Interviewer: What surface does this 89-residue minibinder cover on its target, a cysteine desulfurase from Schleiferilactobacillus?

The target sequence, possibly a single domain, is: MAIKPVAKVTGDSVSYKLSAGIKRYALMDVGFQETRAGNFQYDRSLSTEGPYSPSFRLKITIAKDFSGLQMTTTDVSGLRAVNIFQKKETQGAVEQYHFLIDNLIERDILEPVK

The starting binder is: SREKMERLKKILKDLLEARFEKFVKINLGEDVSDELSESVLFNKFDDALQELLDFYEANEDEIDELEAFMEEQQEKFFKEFLKRKAAAQ

Predicted structure:
Amino acid sequence: MAIKPVAKVTGDSVSYKLSAGIKRYALMDVGFQETRAGNFQYDRSLSTEGPYSPSFRLKITIAKDFSGLQMTTTDVSGLRAVNIFQKKETQGAVEQYHFLIDNLIERDILEPVK
Amino acid sequence: SREKMERLKKILKDLLEARFEKFVKINLGEDVSDELSESVLFNKFDDALQELLDFYEANEDEIDELEAFMEEQQEKFFKEFLKRKAAAQ
Repeated sequence: MAIKPVAKVTGDSVSYKLSAGIKRYALMDVGFQETRAGNFQYDRSLSTEGPYSPSFRLKITIAKDFSGLQMTTTDVSGLRAVNIFQKKETQGAVEQYHFLIDNLIERDILEPVK
Repeated sequence: SREKMERLKKILKDLLEARFEKFVKINLGEDVSDELSESVLFNKFDDALQELLDFYEANEDEIDELEAFMEEQQEKFFKEFLKRKAAAQ
């Protein structure tokens, strides 16, 4: 698992780290699920439109000891790597991505890093 | 037991290989960075470990050992992906 103290979704200009105040209950409240290995996984749609629009996924894994995280973006299947910042058809996904990240920052899960 | 762990590692490696070949089939021709490809592959490998643990009981020490084994395999499989990507270009 490529967990690092600082992570960035490819194409984003901002990196993120875990908030110093991060708590397990906040992870559960925002919809992370604990894996059988004890890590925490977050998987959300980046679609802002109805069922006929392309949908992409944001996936975040946080290590069980809170040492770091991994972030990635894919197509709906989770199998195709997608750079959401490089294509016109993914601009709605970028907007939803920022909405989700802002919520994680507000909930003391992530902090931006320069 | 040692025999149990060797069996579980064999099963996990087979699951990782199956996920790797599917990943390669879908992603080999895509114009995306190596970093993005790596993150997707490792996410799918994590899914494979969870699938194994759904079917086979393991205590915390055994789970830690399987996770460490998976991490060792991750590097090998990703190097293979990069090799195939270079050969396809």

Designer: It covers a set of threonine-rich strands and their flanking loops, including the target's N-terminus, Arg36 and the stretch from Leu79 to Asn83. The binder's helix 2 lies across the strands, with helices 1 and 3 reaching the edges. Every structure and every shift in binding here is computed, and none is confirmed by measurement.

Interviewer: The first trial makes L36R in helix 2 and E67D in helix 3. Is it a poorer binder than the start?

Designer: Yes, it is predicted to be poorer. The binder's Leu36 rests against the target's Thr10, Ala81, Val82 and Asn83, and its Glu67 hydrogen-bonds to target Asn39. Arginine may fit badly and aspartate may not reach, but the variant cannot be placed reliably. The start remains the parent, the best design so far.

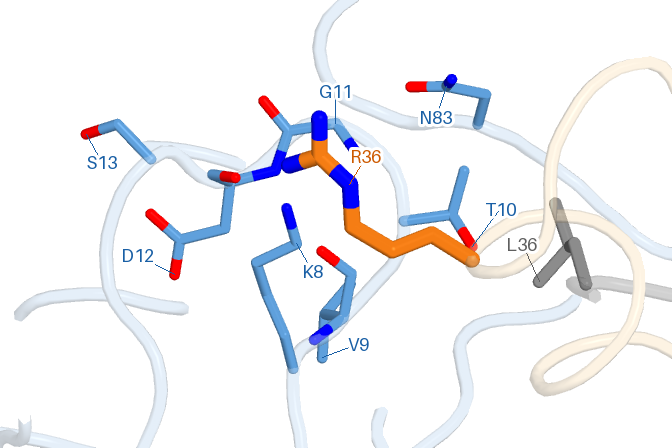
L36R is laid onto the parent's pose near target Thr10 and Asn83, with the old side chain gray, the new one orange and target residues blue. Only one of the repeated predictions is pictured each time, with dashes for its possible hydrogen bonds; the text counts only contacts that most of the models share.

Interviewer: I need a binder at least as good as the parent. Does K44L with E71D clear that bar?

Designer: Yes, it is predicted to surpass it by far, and becomes the parent. Lys44, in helix 2, touches target Leu79 but sits near the like charge of target Lys59. Leucine keeps the packing without the repulsion, which probably helps. Its share is uncertain, since position 71 in helix 3 also changes, losing a faint contact with target Met1.

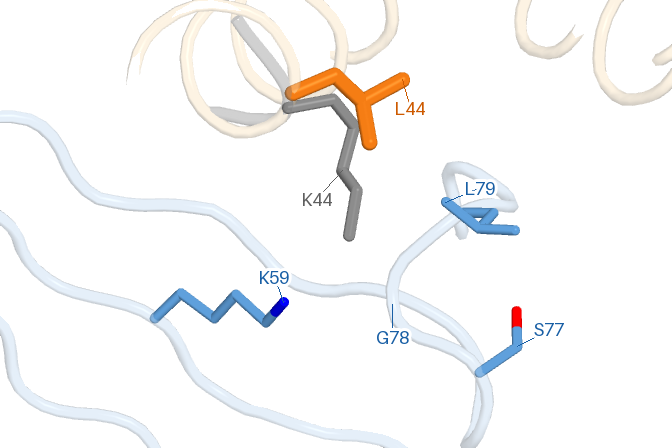
K44L is shown with target Lys59 and Leu79.

Interviewer: How does F42H with D46T fare against this parent?

Designer: It fares far worse in the prediction. In helix 2, Phe42 nestles among the target's Ala2, Ile3, Thr61 and Gln70. The smaller, more polar histidine hydrogen-bonds to Gln70 but leaves Thr61, while Thr46 loses the aspartate's hydrogen bond to target Gln41. Either loss could matter.

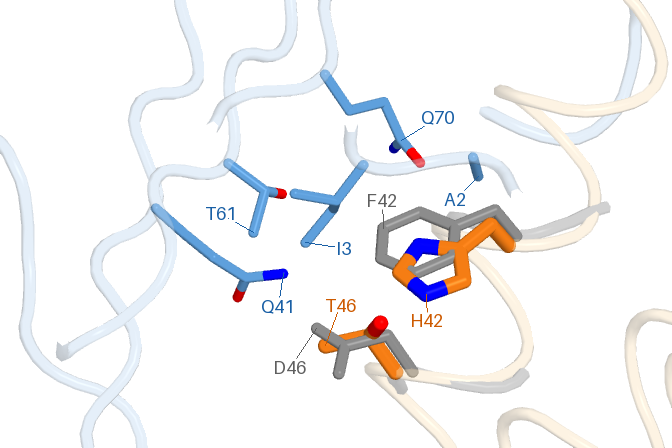
F42H and D46T are shown with target Ile3, Gln41, Thr61 and Gln70.

Interviewer: Is the L36F variant a poorer binder than the parent?

Designer: No, it is predicted to be equivalent, and the parent stays. The ring keeps the target's Thr10 and Ala81, and trades Val82 and Asn83 for Val9, Thr72 and Thr73. This patch seems to have room for a larger hydrophobic side chain.

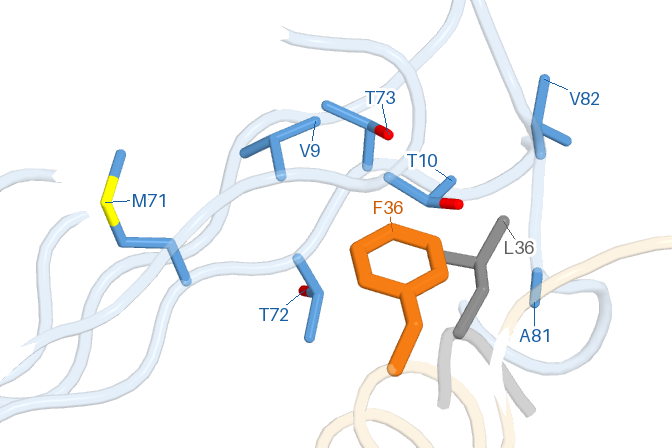
L36F is shown with target Val9, Thr10, Thr72 and Ala81.

Interviewer: Does L44D with D71E at least match the parent?

Designer: No, its predicted binding falls far short. Asp44 only grazes target Leu79, and position 71 has no lasting contact either way. With both lysine and aspartate appearing in poorer designs, I infer that position 44 needs hydrophobic packing more than a particular charge, though both designs also carry Glu71.

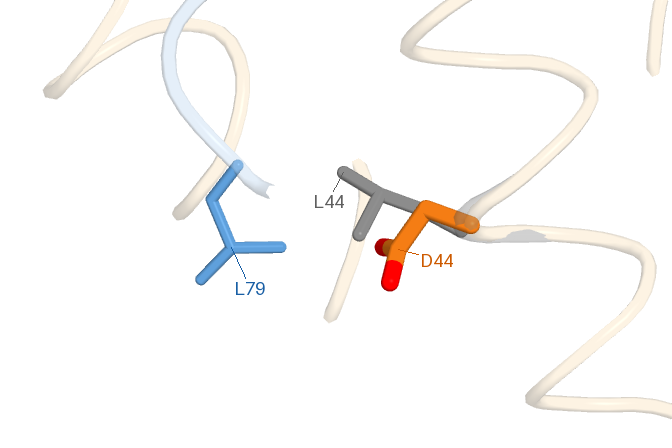
L44D is shown beside target Leu79.

Interviewer: Could you describe how E30G, E35Q, F42W and L53I fare together?

Designer: They are predicted to fare far worse, with no dependable placement on the target. Glycine removes the salt bridge from Glu30, in the binder's first loop, to target Arg80, and tryptophan may crowd the Phe42 site. The other two changes, facing target Thr10 and Arg36, could also contribute.

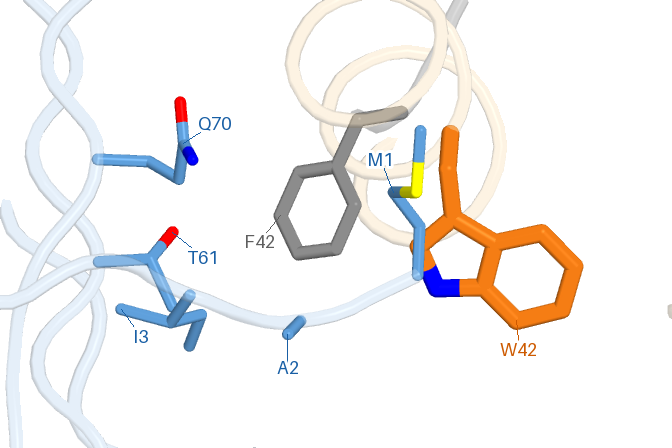
F42W is shown with target Met1, Ile3, Thr61 and Gln70.

Interviewer: Do D47H and L53W, both in helix 2, make a poorer binder?

Designer: No, an equivalent one by prediction, so neither is kept. Either residue at 47 merely brushes target Gln41. Leu53 lies against target Arg36 and Ala37, whereas tryptophan meets only Arg36, so its bulk appears to add little.

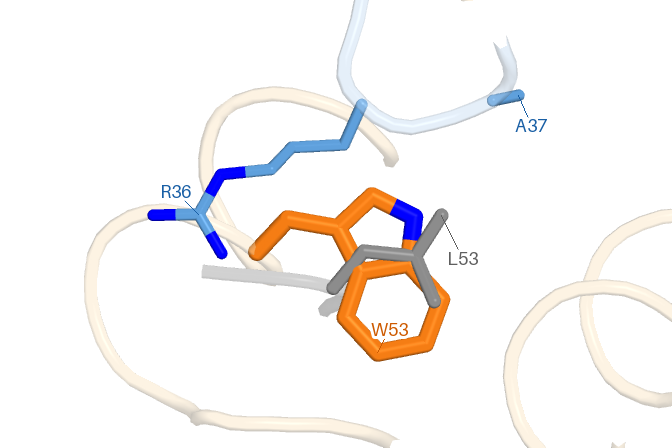
L53W is shown with target Arg36 and Ala37.

Interviewer: Does a trial with F42Q, L53M, D64Q and D71W clear the parent's bar?

Designer: No, it is predicted to fall far short. Gln42 loses the target's Ile3 and Thr61, and Gln64 in helix 3 gives up a salt bridge to target Lys64. Met53 still meets target Arg36 and Trp71 gains target Met1, apparently without compensating. Losing Phe42 is again a suspect, though not an isolated one.

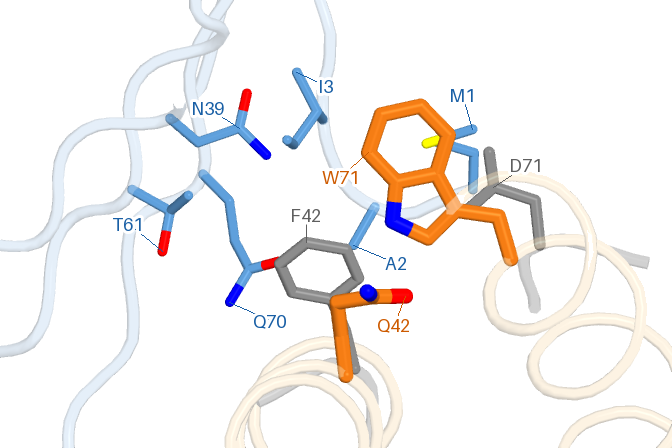
F42Q and D71W are shown with target Met1, Ile3, Thr61 and Gln70.

Interviewer: How do N27Y, E30W, S39N and L53S fare?

Designer: Far worse, as modelled, and no trustworthy complex emerges. In the parent, Asn27 of helix 1 hydrogen-bonds to the target backbone at Leu79 and Ala81, Glu30 pairs with target Arg80, and Ser39 bonds to target Gln70. Larger residues could disrupt these polar contacts, while Ser53 offers less packing surface.

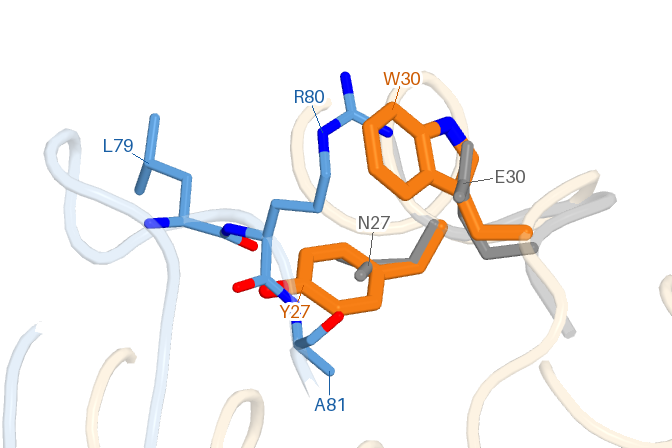
N27Y and E30W are laid onto the parent's pose near target Leu79, Arg80 and Ala81.

Interviewer: Is L53A with D54E poorer than the parent?

Designer: No, predicted binding is about equal, and the parent stays. Alanine still reaches target Arg36, while Glu54 loses the aspartate's salt bridge to it. Neither that bridge nor a large residue at 53 seems essential.

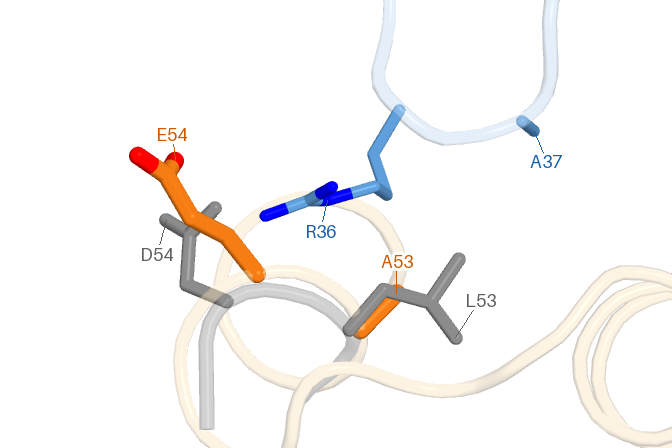
L53A and D54E are shown with target Arg36 and Ala37.

Interviewer: Is K22Y with E30Y at least as good as the parent?

Designer: No, it falls far short in the prediction, and its position on the target is uncertain. The parent's Lys22, in helix 1, leans on target Leu79, and tyrosine at 30 cannot replace the charge pairing with target Arg80. Each replacement of Glu30 so far accompanies a large loss, but none comes alone.

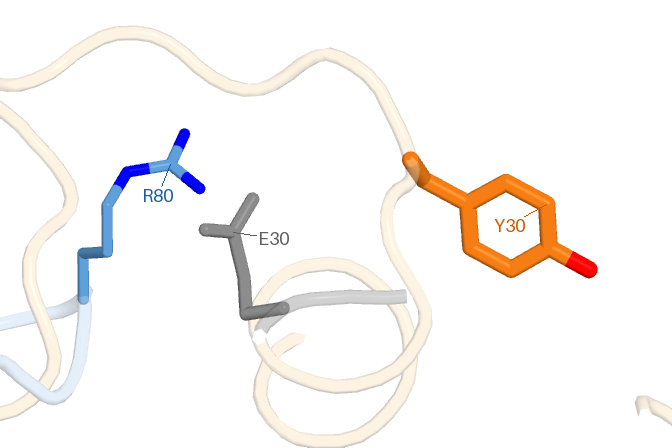
E30Y is laid onto the parent's pose beside target Arg80.

Interviewer: How does L36V fare?

Designer: It is predicted to fare worse. Valine keeps the target's Thr10 but loses Ala81, Val82 and Asn83. Given that phenylalanine is tolerated and the arginine variant suffers, this site seems to need a hydrophobic residue with at least leucine's reach.

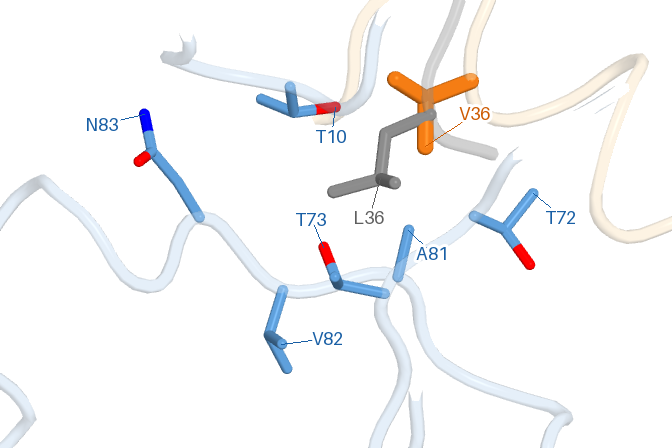
L36V is shown with target Thr10, Ala81, Val82 and Asn83.

Interviewer: Is the variant with D46N and Q50A a poorer binder?

Designer: No, it is predicted to be better, and becomes the parent. Both changes remove hydrogen bonds from helix 2: Asp46's to target Gln41, and Gln50's to the target backbone at Arg36 and Ala37. The binder's Val40 gains contact with target Thr74, but that also happens in unimproved variants. The contacts do not explain this gain.

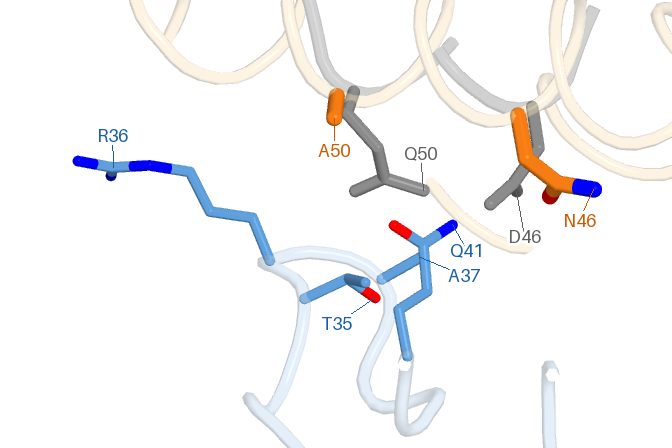
Q50A and D46N are shown with target Thr35, Arg36, Ala37 and Gln41.

Interviewer: Does A50N clear the bar this parent sets?

Designer: Yes, it surpasses it in predicted binding and is carried forward. Alanine makes no lasting contact, whereas asparagine rests on target Thr35 and hydrogen-bonds to the backbone of target Ala37. Being one carbon shorter than glutamine, it may fit its amide here more comfortably.

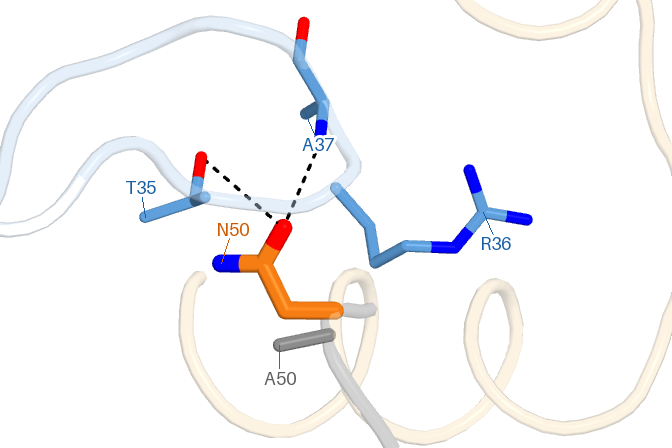
A50N is shown with target Thr35, Arg36 and Ala37.

Interviewer: How does K22E with N59S fare?

Designer: About equally, by prediction, so neither is kept. In this parent Lys22 only skims target Leu79, so glutamate has little contact to lose. Position 59, in a binder loop, has no steady contact before or after.

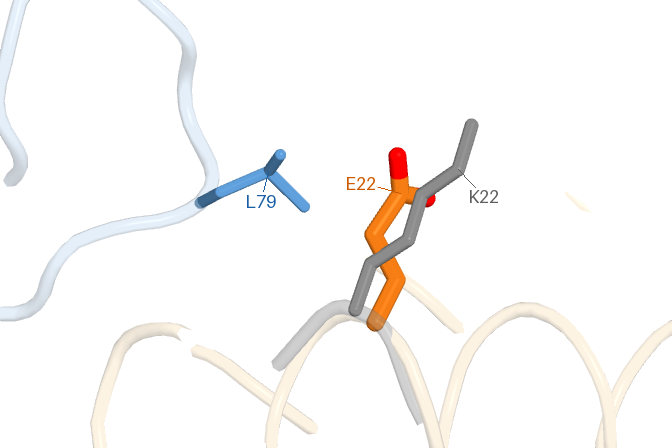
K22E is shown with target Leu79.

Interviewer: Do L15E, L16M, N43S and Q74G give a poorer binder?

Designer: No, a better one is predicted, and all four are kept. Positions 15 and 16 in helix 1 lie off the interface. Ser43 loosens the asparagine's contact with target Lys59, and position 74 in helix 3 only grazes the target's N-terminus either way. Elsewhere, the binder's Lys22, Ser39 and Phe42 gain packing against target Leu79, Thr72 and Met1, respectively. A subtle reseating may be responsible, but no single change earns the credit. Glu30 also loses its salt bridge, so that bridge appears dispensable here.

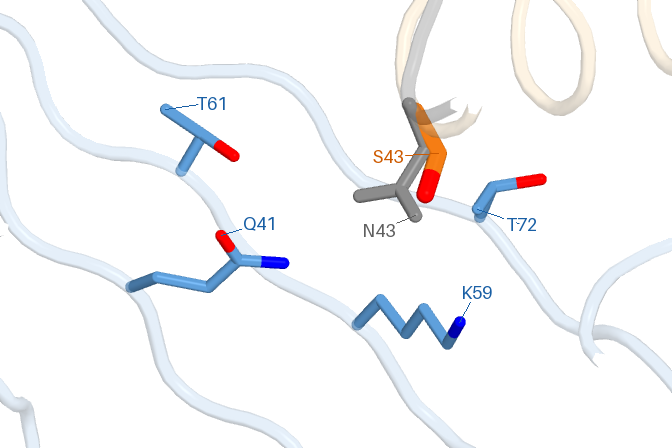
N43S is shown with target Lys59 and Thr72.

Interviewer: Does N50Y meet the parent's standard?

Designer: No, it is predicted to fall short. Tyrosine extends from the target's Thr35 to Ala37, Asn39, Gln41 and Thr61, hydrogen-bonding to Asn39. Yet the binder's Phe42 loses target Ile3 and Thr61, and its Ser39 loses packing against target Thr72. The large ring seems to gain its contacts at the expense of more useful ones.

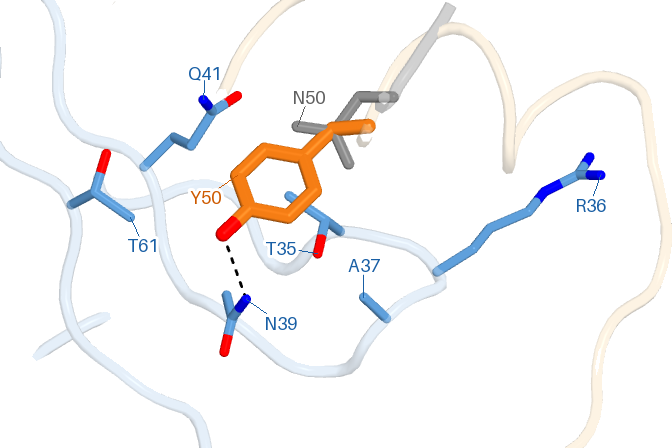
N50Y is shown with target Thr35, Asn39, Gln41 and Thr61.

Interviewer: How does L36F with F78R fare against the parent?

Designer: It fares worse in the prediction. Phe36 touches the same target residues as leucine, and Arg78 in helix 3 still meets target Met1. Since L36F alone is neutral in an earlier parent, I suspect the arginine, a poorer partner for methionine than an aromatic ring.

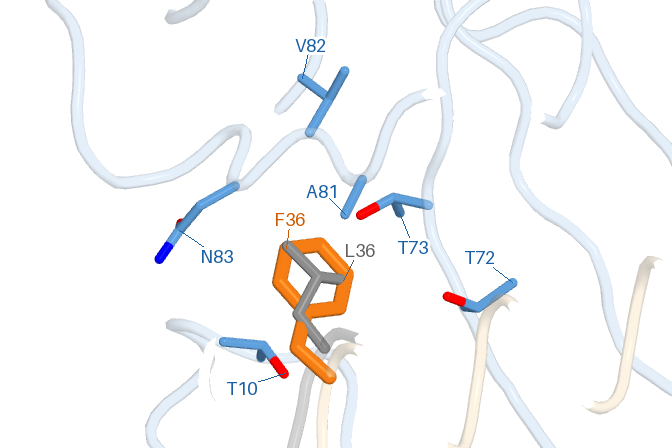
L36F is shown with target Thr10, Ala81, Val82 and Asn83.

Interviewer: Which design is best overall?

Designer: The one carrying L15E, L16M, N43S, K44L, D46N, Q50N, E71D and Q74G, which is predicted to bind far better than the start. Its sequence is: SREKMERLKKILKDEMEARFEKFVKINLGEDVSDELSESVLFSLFNDALNELLDFYEANEDEIDELEAFMDEQGEKFFKEFLKRKAAAQ

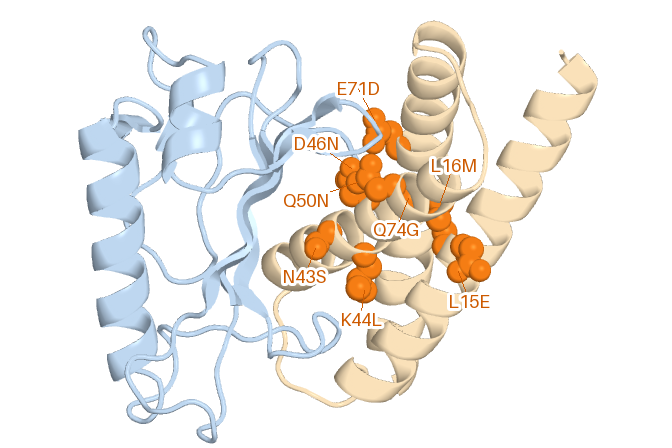
The whole complex shows the target in pale blue and the binder in pale orange, with side chains that differ from the start as orange spheres.

Interviewer: What does this target want from a binder?

Designer: The predictions favor hydrophobic anchors along helix 2: leucine or a similarly long nonpolar residue at 36 against target Thr10 and Ala81, phenylalanine at 42 against target Ile3 and Thr61, and leucine at 44 against target Leu79. At 50 they favor a compact asparagine beside target Thr35.

Around these, the best design keeps Asn27 bonded to the target backbone, Asp64 paired with target Lys64, Glu67 bonded to target Asn39, and Phe78 against target Met1. Glu30 is worth keeping too, though the evidence for these five, as for 42 and 44, comes from combined changes. Position 53 tolerates both small and large nonpolar residues.

The predictions disfavor charge at 44, a short or charged residue at 36, replacing Phe42, and a bulky ring at 50, even when it adds contacts.